Scientist: The surface our nanobody covers is a patch of helices and adjoining loops on a Toll/interleukin-1 receptor-like protein from Brassicaceae.

Target: MTSSSSLHCNVFLSFRGTDTRKTFISHLYQALVDRGITTFKDDETITIGKPFPQEILTAIQNSIFAIITISKNFASSMWCLIELQSIMKLQNRKQYVIVPIFYGVKPSDLRDEEGDFLKQLKQLKEGDFLKQLKEGDISSFVEEVLKWKAALKNVSTLQGKNPTDL

Starting nanobody: QVQLVESGGGLVQAGGSLRLSCAASGFTVSSYSMYWYRQAPGKEREWVAAILSNDGSTRYADSVKGRFTISRDNAKNTVYLQMNSLKPEDTAVYYCNVLILGGIGGSTDYWGQGTQVTVSA

Folding the sequences together gives this model.
Amino acid sequence: MTSSSSLHCNVFLSFRGTDTRKTFISHLYQALVDRGITTFKDDETITIGKPFPQEILTAIQNSIFAIITISKNFASSMWCLIELQSIMKLQNRKQYVIVPIFYGVKPSDLRDEEGDFLKQLKQLKEGDFLKQLKEGDISSFVEEVLKWKAALKNVSTLQGKNPTDL
Amino acid sequence: QVQLVESGGGLVQAGGSLRLSCAASGFTVSSYSMYWYRQAPGKEREWVAAILSNDGSTRYADSVKGRFTISRDNAKNTVYLQMNSLKPEDTAVYYCNVLILGGIGGSTDYWGQGTQVTVSA
Repeated sequence: MTSSSSLHCNVFLSFRGTDTRKTFISHLYQALVDRGITTFKDDETITIGKPFPQEILTAIQNSIFAIITISKNFASSMWCLIELQSIMKLQNRKQYVIVPIFYGVKPSDLRDEEGDFLKQLKQLKEGDFLKQLKEGDISSFVEEVLKWKAALKNVSTLQGKNPTDL
Repeated sequence: QVQLVESGGGLVQAGGSLRLSCAASGFTVSSYSMYWYRQAPGKEREWVAAILSNDGSTRYADSVKGRFTISRDNAKNTVYLQMNSLKPEDTAVYYCNVLILGGIGGSTDYWGQGTQVTVSA
């Protein structure tokens, strides 16, 4: 039984691997596993140039907690933005808990209309967006960027943690 | 296309039991967490129960714990809500729900049409 059991998790970890030290994520992952918490660690660097896999969306849906490490260049990764938007859709499910970790950034940075996160969103390429669409989907790049901007603002309002709090 | 069809509602006296069914098509119920919600007249829709796709574990609102049981039959692609020890405050339209995360542009909350449950004193 590989599909159902391999996606079984209590915690989903979302992070940008190129921004975060491997030791931070590895220690967080290991701490959860040591406490008997089934944890999915998404490594976004493996799937460059391919459509966003359904198995990641399934892992998010099947988790109880999402820990989202928001780092300096988080919004430069369409993969991270898709994960964030998907996780935030679960915000109103009473059994689902979202825990942001602000890694080298402040919550206010995500709301700054002239800040680095908004600049990162503006630098996203529509060509990369079109590669993520399924056949027959109708979606506007501009509309999705606005949804990602809203998701960044939304997550910034949650009670979050700094790496030093861990 | 995703469809959810609830059935099994009706009129029952307090203390009675009902079993609701949610027949699903367009997806496999074991691949997604499945939910029951209810909405009483003049109130907002509230969550009742969930069965999680990861290990089949179940979760319940405090108001129904110990009285309601959510389950699924993978062969029939159907989710059930067994409702025991019914109270007048359980009177509501009951909805089956699945959220399918589709990534960019495709994520959708799917609802059935609902089935009426009326519990008389």

Colleague: Numbering runs sequentially along each chain, without an antibody scheme. Every structure and effect on binding here is computed, not measured. Each mutant is compared with the parent, the best design so far.

Scientist: Do alanine in place of Arg59, in CDR2, and proline in place of Ser107, in CDR3, improve binding?

Colleague: No, the prediction is a regression, with no reliable pose. Arg59 only grazes target Ile64 and Gln95, while Ser107 hydrogen-bonds to target Lys89. Proline lacks that hydroxyl and constrains the loop, but either substitution could be responsible.

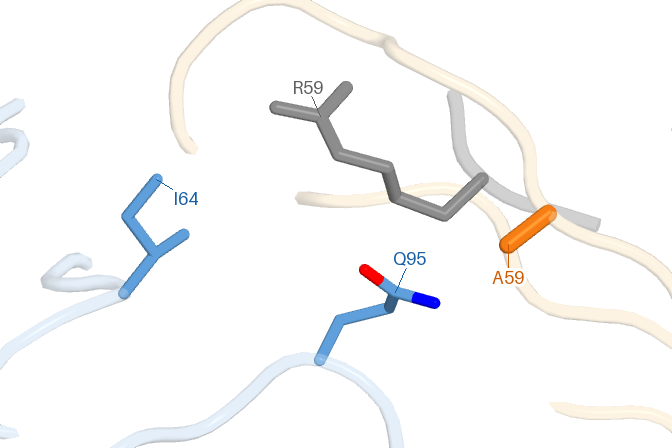
Alanine in place of Arg59 near target Ile64 and Gln95, with the old side chain gray, the new orange and the target blue. In every panel, a dashed line is a polar contact in that particular model; some don't hold up in repeat predictions, and the text doesn't count them.

Scientist: Choose a label for phenylalanine in place of Leu52, in CDR2, with tyrosine in place of Ile100, in CDR3: beneficial, detrimental or neutral.

Colleague: Detrimental, as modelled, and the placement is uncertain. Leu52 just brushes target Ile64, and Ile100 target Gln61. The rings may be too bulky, though such faint contacts explain little.

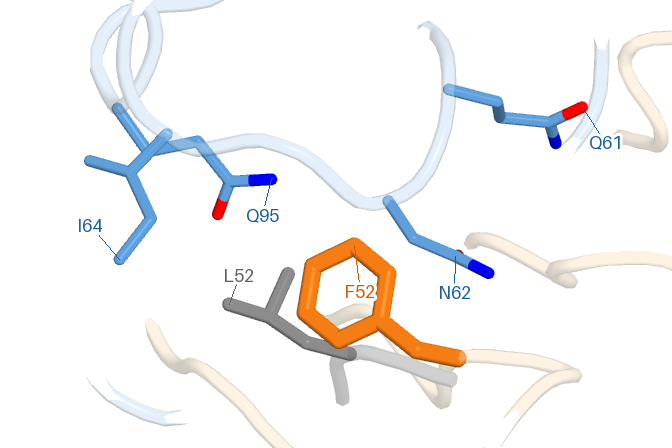
Phenylalanine in place of Leu52, with target Gln61, Asn62, Ile64 and Gln95.

Scientist: Any binding penalty from glycine in place of Ser31, in CDR1, with leucine in place of Asp109, in CDR3?

Colleague: Yes, a large predicted penalty, without a dependable pose. Ser31 hardly reaches target Asn62, but Asp109 forms a salt bridge with target Arg93. Leucine cannot pair with that charge, a plausible but unisolated cause.

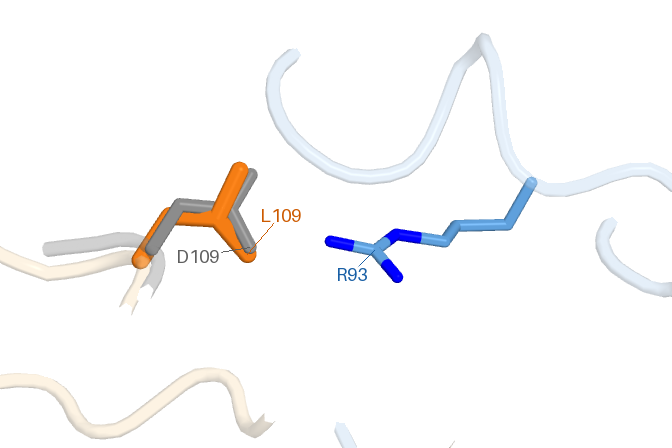
Leucine in place of Asp109, overlaid on the parent's pose beside target Arg93.

Scientist: Does glutamine in place of Gly102, in CDR3, favour binding or disfavour it?

Colleague: The prediction favours it, so this becomes the parent. Either residue merely skims target Leu57. Elsewhere, binder Asn54 switches its packing from target Asn62 to Ile64, Tyr37 loses its hydrogen bond to target Arg93, and Ile104 leaves target Glu144. The contacts don't explain the gain; replacing a flexible glycine may steady the loop.

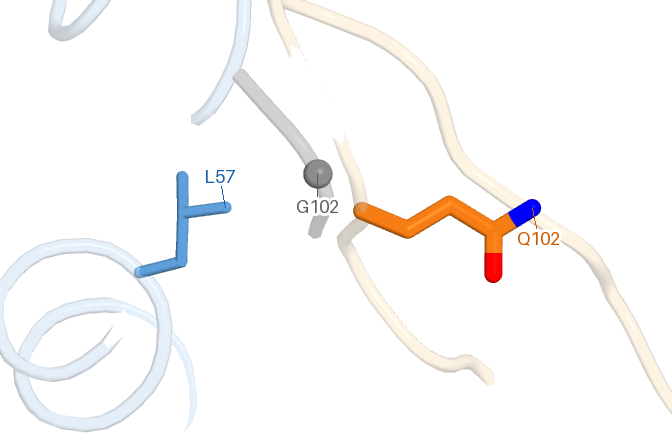
Glutamine in place of Gly102, beside target Leu57.

Scientist: Is binding enhanced by serine in place of Asn54, in CDR2, with glycine in place of Gln102?

Colleague: No, it is predicted to diminish, and no trustworthy pose emerges. Asn54 hydrogen-bonds to target Asn10 and rests against Ile64, which the shorter serine may not reach. The glycine also undoes the previous gain, so serine's share is unknown.

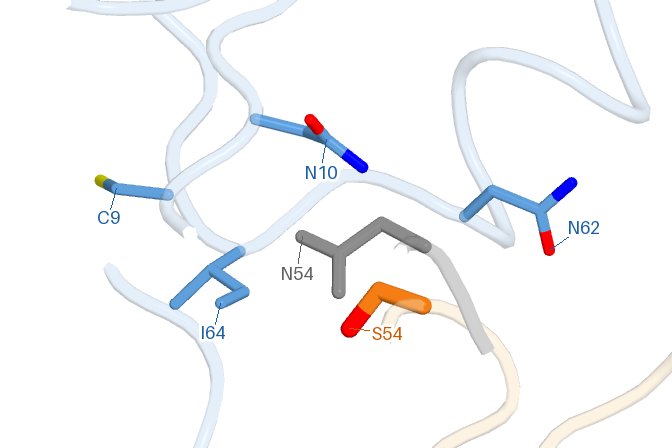
Serine in place of Asn54, with target Cys9, Asn10, Asn62 and Ile64.

Scientist: Are glycine in place of Arg59 and serine in place of Ile104, in CDR3, an improvement?

Colleague: No, a computed regression with an unresolved pose. Arg59 lies against target Gln95, and Ile104 nestles among target Phe52, Ile82, Gln132 and Leu133. A small polar serine probably suits that largely hydrophobic pocket poorly, though the arginine's loss may contribute.

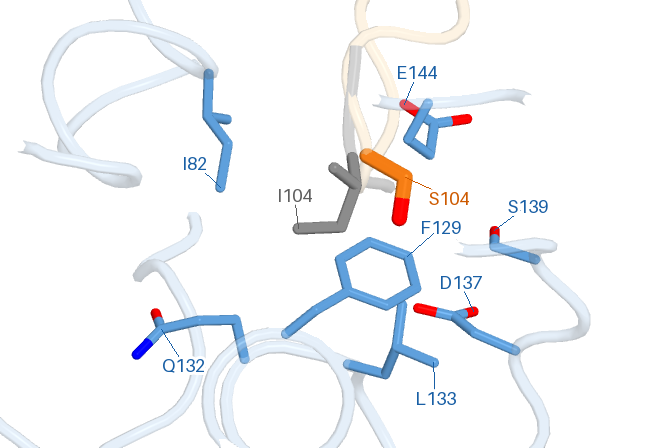
Serine in place of Ile104, amid target Ile82, Phe129, Gln132, Leu133, Asp137, Ser139 and Glu144.

Scientist: How would you label asparagine in place of Ser33, in CDR1, with glutamate in place of Asn97, in CDR3?

Colleague: Beneficial in the prediction, and both carry forward. Ser33 has no stable contact, while Asn33 grazes target Gln61. Glu97 turns a hydrogen bond with target Arg93 into a salt bridge, although binder Asp109 loses its own bridge there and Asn54 leaves target Ile64. The new charge pairing may help, but neither substitution appears alone.

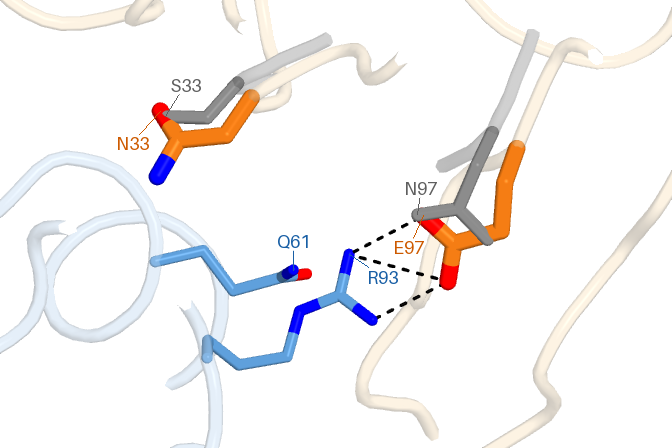
Asparagine in place of Ser33 and glutamate in place of Asn97, with target Gln61 and Arg93.

Scientist: Any penalty from isoleucine in place of Leu52?

Colleague: None predicted, and no bonus either, so the parent stays. Both side chains sit against target Ile64, and their matching size and hydrophobicity presumably make them interchangeable.

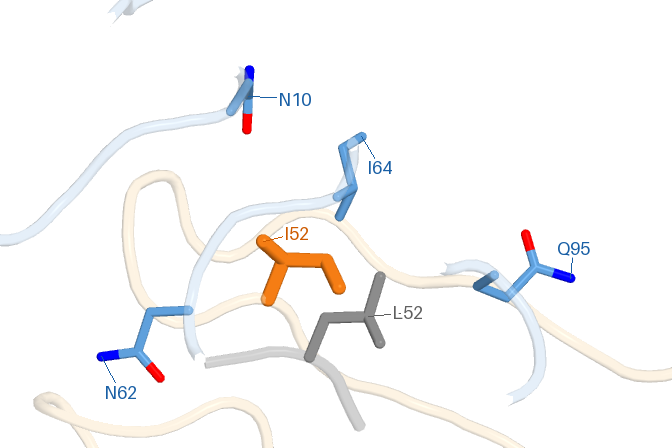
Isoleucine in place of Leu52, with target Asn10, Asn62, Ile64 and Gln95.

Scientist: Does glutamine in place of Leu99, in CDR3, favour or disfavour binding?

Colleague: It strongly disfavours it in the model. Leu99 packs against target Arg93, and its backbone hydrogen-bonds to target Gln61. Glutamine loses that bond but keeps the packing and adds a hydrogen bond to Arg93. I infer that this spot prefers a nonpolar side chain, since burying an amide means stripping away its water.

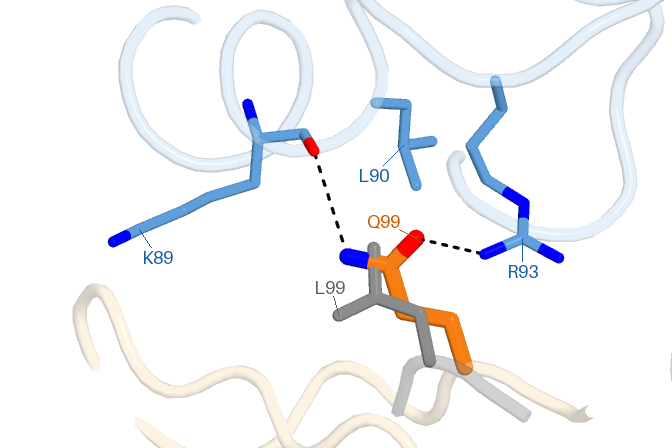
Glutamine in place of Leu99, with target Lys89, Leu90 and Arg93.

Scientist: Is binding enhanced by lysine in place of Ser53, in CDR2, with isoleucine in place of Gly103, in CDR3?

Colleague: No, it is predicted to fall sharply, with no credible pose. Ser53 hydrogen-bonds to target Asn62, and Gly103 lightly touches target Gln54, Leu57 and Asp137. Either larger replacement could crowd the interface.

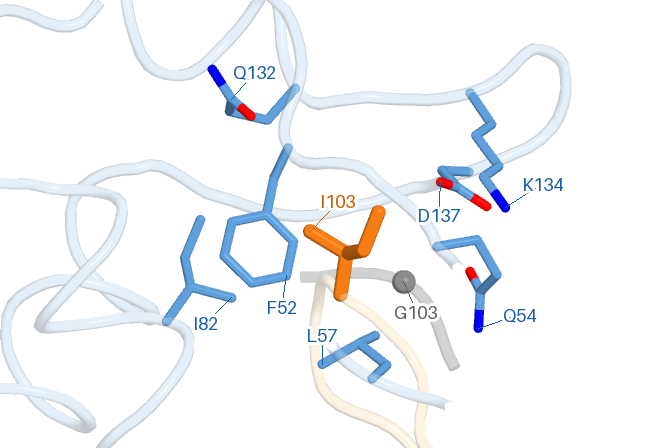
Isoleucine in place of Gly103, with target Phe52, Gln54, Leu57, Ile82, Gln132, Lys134 and Asp137.

Scientist: Do histidine in place of Asn54 and glutamate in place of Leu99 improve binding?

Colleague: No, a large modelled regression, and the pose is in doubt. Histidine may disrupt Asn54's hydrogen bond to target Asn10, while glutamate puts a charge where leucine meets target Arg93. Their effects can't be separated.

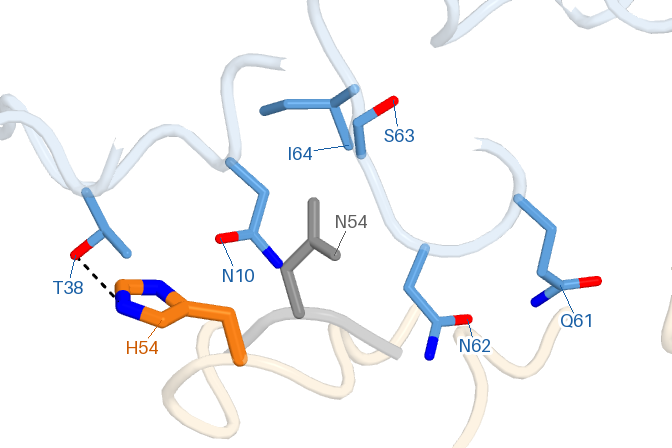
Histidine in place of Asn54, with target Asn10, Thr38, Gln61, Asn62, Ser63 and Ile64.

Scientist: Which label fits leucine in place of Ser53 with aspartate in place of Leu99?

Colleague: Highly detrimental, by prediction, with no settled placement. Leucine lacks the hydroxyl Ser53 offers target Asn62, and aspartate removes the nonpolar surface against target Arg93. Either could matter.

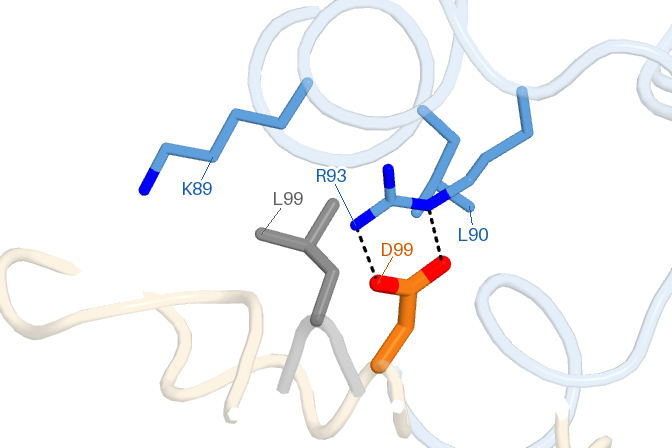
Aspartate in place of Leu99, with target Lys89, Leu90 and Arg93.

Scientist: Any penalty from serine in place of Asp55, in CDR2, with threonine in place of Leu101, in CDR3?

Colleague: Yes, a predicted penalty, and the pose shifts. Asp55 has no lasting contact, and Ser55 only brushes target His8. Thr101 keeps the backbone hydrogen bonds to target Gln54 and Gln61, but trades leucine's packing on Ile60, Gln61 and Lys89 for contact with Leu57 and another bond to Gln61. Binder Asn54 also loses target Asn10. New backbone bonds from Gly103 and Ile104 to the target apparently don't compensate.

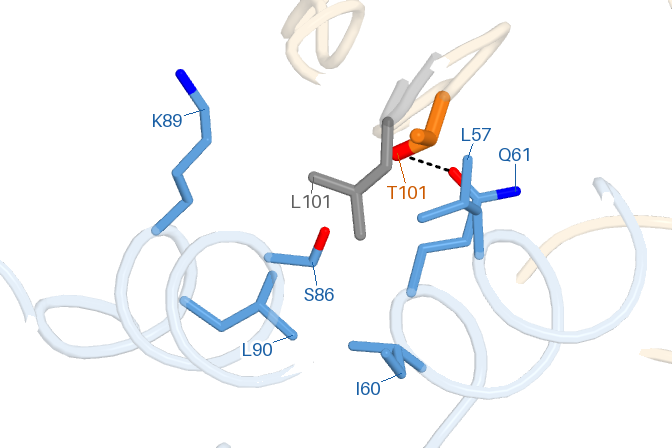
Threonine in place of Leu101, with target Leu57, Ile60, Gln61, Ser86, Lys89 and Leu90.

Scientist: Do glutamate in place of Leu99 and glutamine in place of Asp109 favour binding or disfavour it?

Colleague: They heavily disfavour it, as computed. Glu99 retains leucine's contacts and even adds a salt bridge to target Arg93, which binder residue 109 scarcely reaches before or after. The bridge may not repay the cost of burying a charge, though removing Asp109 could also hurt.

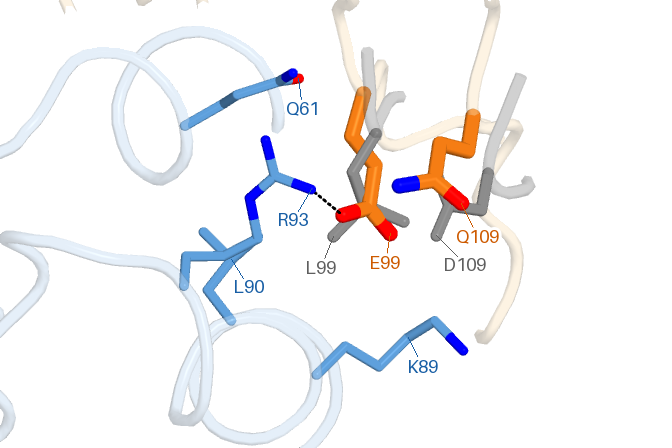
Glutamate in place of Leu99 and glutamine in place of Asp109, with target Gln61, Lys89, Leu90 and Arg93.

Scientist: Is binding enhanced by glutamate in place of Asp55 with isoleucine in place of Leu101?

Colleague: No, predicted binding is essentially unaltered, and the parent stands. Glu55 grazes target His8. Ile101 keeps the backbone bonds and the packing on target Gln61, exchanging Ile60 and Lys89 for Leu57. Elsewhere, binder Asp109 regains target Arg93 while Leu99 loses its bond to target Gln61. Thr101 also loses the Ile60 and Lys89 contacts, so hydrophobic bulk may matter more than exact partners.

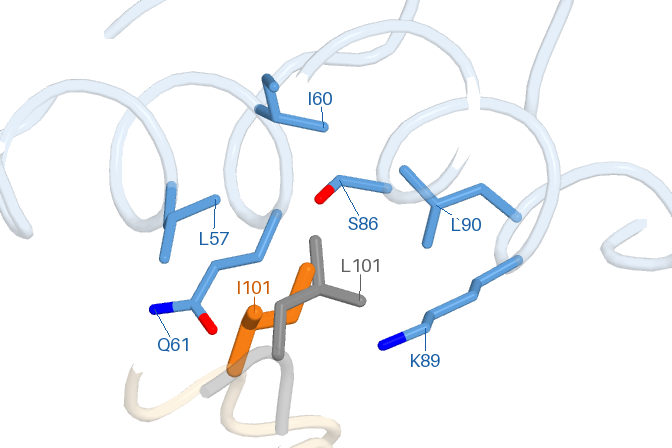
Isoleucine in place of Leu101, with target Leu57, Ile60, Gln61, Ser86, Lys89 and Leu90.

Scientist: Are aspartate in place of Leu99 and threonine in place of Gly105, in CDR3, an improvement?

Colleague: No, a steep predicted regression with no convincing pose. Aspartate again replaces the leucine against target Arg93 with a charge. Gly105 skims target Gln85, Lys89 and Glu144, where threonine might also fit badly.

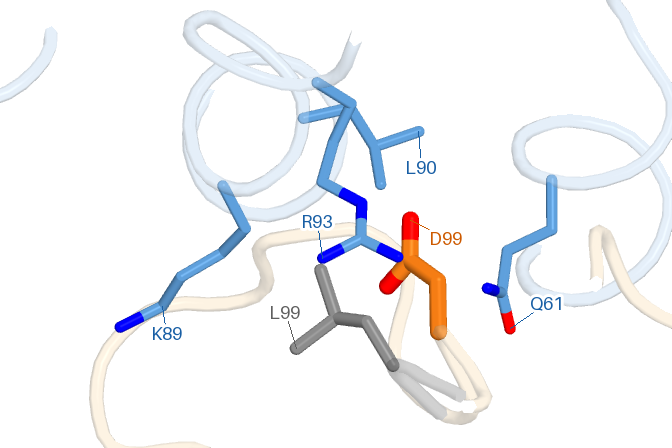
Aspartate in place of Leu99, overlaid on the parent's pose with target Gln61, Lys89, Leu90 and Arg93.

Scientist: Choose a label for phenylalanine in place of Leu99 with valine in place of Ile100.

Colleague: Beneficial, as modelled, making this the parent. Phe99 packs against target Leu90 as well as Arg93, while Val100, like isoleucine, hardly meets target Gln61. The backbone bond from residue 99 to Gln61 disappears, so it seems dispensable. Binder Ile104 gains a backbone bond to target Ser139, and Tyr35 takes over from Arg59 against target Gln95. The result fits a nonpolar preference at 99, though valine may share the credit.

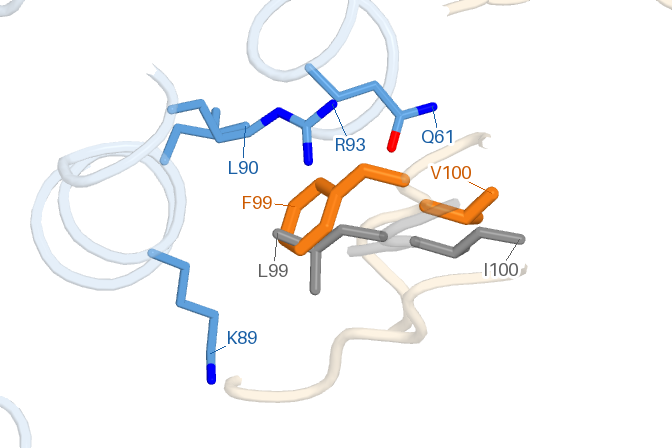
Phenylalanine in place of Leu99 and valine in place of Ile100, with target Gln61, Lys89, Leu90 and Arg93.

Scientist: Any penalty from glutamine in place of Ala50, in CDR2, with alanine in place of Ser107?

Colleague: None; the prediction is a bonus, and both are kept. Ala50 has no steady partner, whereas Gln50 brushes target Ile64 and Gln95. Ala107 rests on target Lys89 as serine does, suggesting the hydroxyl is unnecessary. Binder Asp55 now hydrogen-bonds to target His8 and Phe99 reaches Lys89, while Ser53 loses its bond to target Asn62, and Tyr35 and Leu52 lose packing. No single cause stands out.

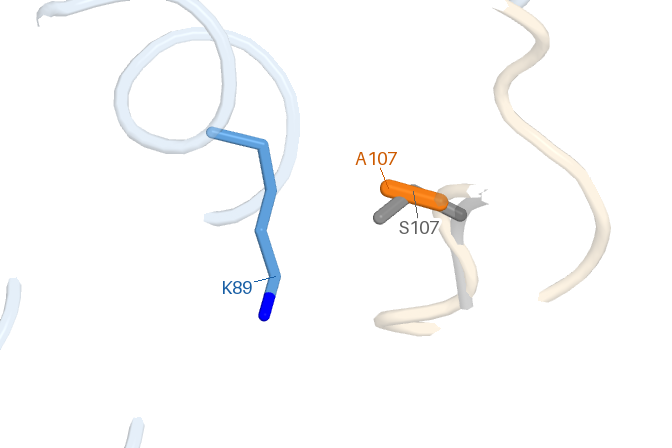
Alanine in place of Ser107, beside target Lys89.

Scientist: Which design is best overall?

Colleague: That mutant, which carries Asn33, Gln50, Glu97, Phe99, Val100, Gln102 and Ala107. It is predicted to bind far better than the start, with a confidently modelled interface.

Final nanobody: QVQLVESGGGLVQAGGSLRLSCAASGFTVSSYNMYWYRQAPGKEREWVAQILSNDGSTRYADSVKGRFTISRDNAKNTVYLQMNSLKPEDTAVYYCEVFVLQGIGGATDYWGQGTQVTVSA

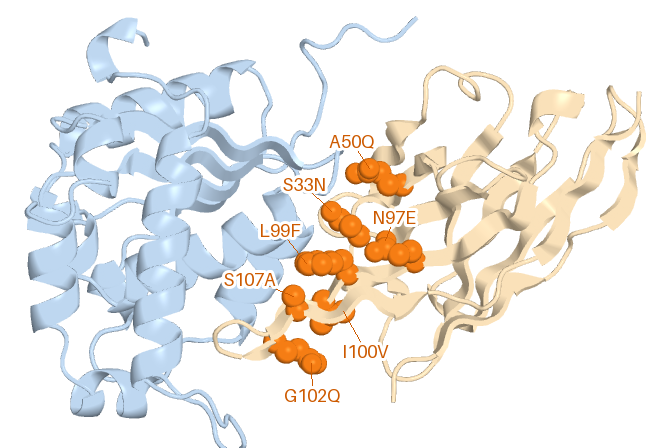
The final complex, with the target pale blue, the binder pale orange and side chains that differ from the start as orange spheres.

Scientist: So what does this target want from a binder?

Colleague: The predictions favour a hydrophobic CDR3 with polar support. Phe99 covers target Lys89, Leu90 and Arg93. Leu101 lies against target Leu57, Ile60, Gln61 and Lys89, with backbone bonds to Gln54 and Gln61. Ile104 occupies the pocket around target Ile82, Phe129 and Leu133. Acidic Glu97 and Asp109 pair with target Arg93, glutamine beats glycine at binder position 102, and a small residue suffices at 107.

In CDR1 and CDR2, the favoured design offers hydrogen bonds: Asn33 to target Asn62, Asn54 to target Asn10, and Asp55 to target His8.

The predictions argue most clearly against polar or acidic side chains at binder position 99, even ones that bond to target Arg93. More tentatively, since the evidence comes from paired substitutions, they disfavour small polar residues at 101 and 104, larger ones at 53, 103 and 105, and losing the acid at 109.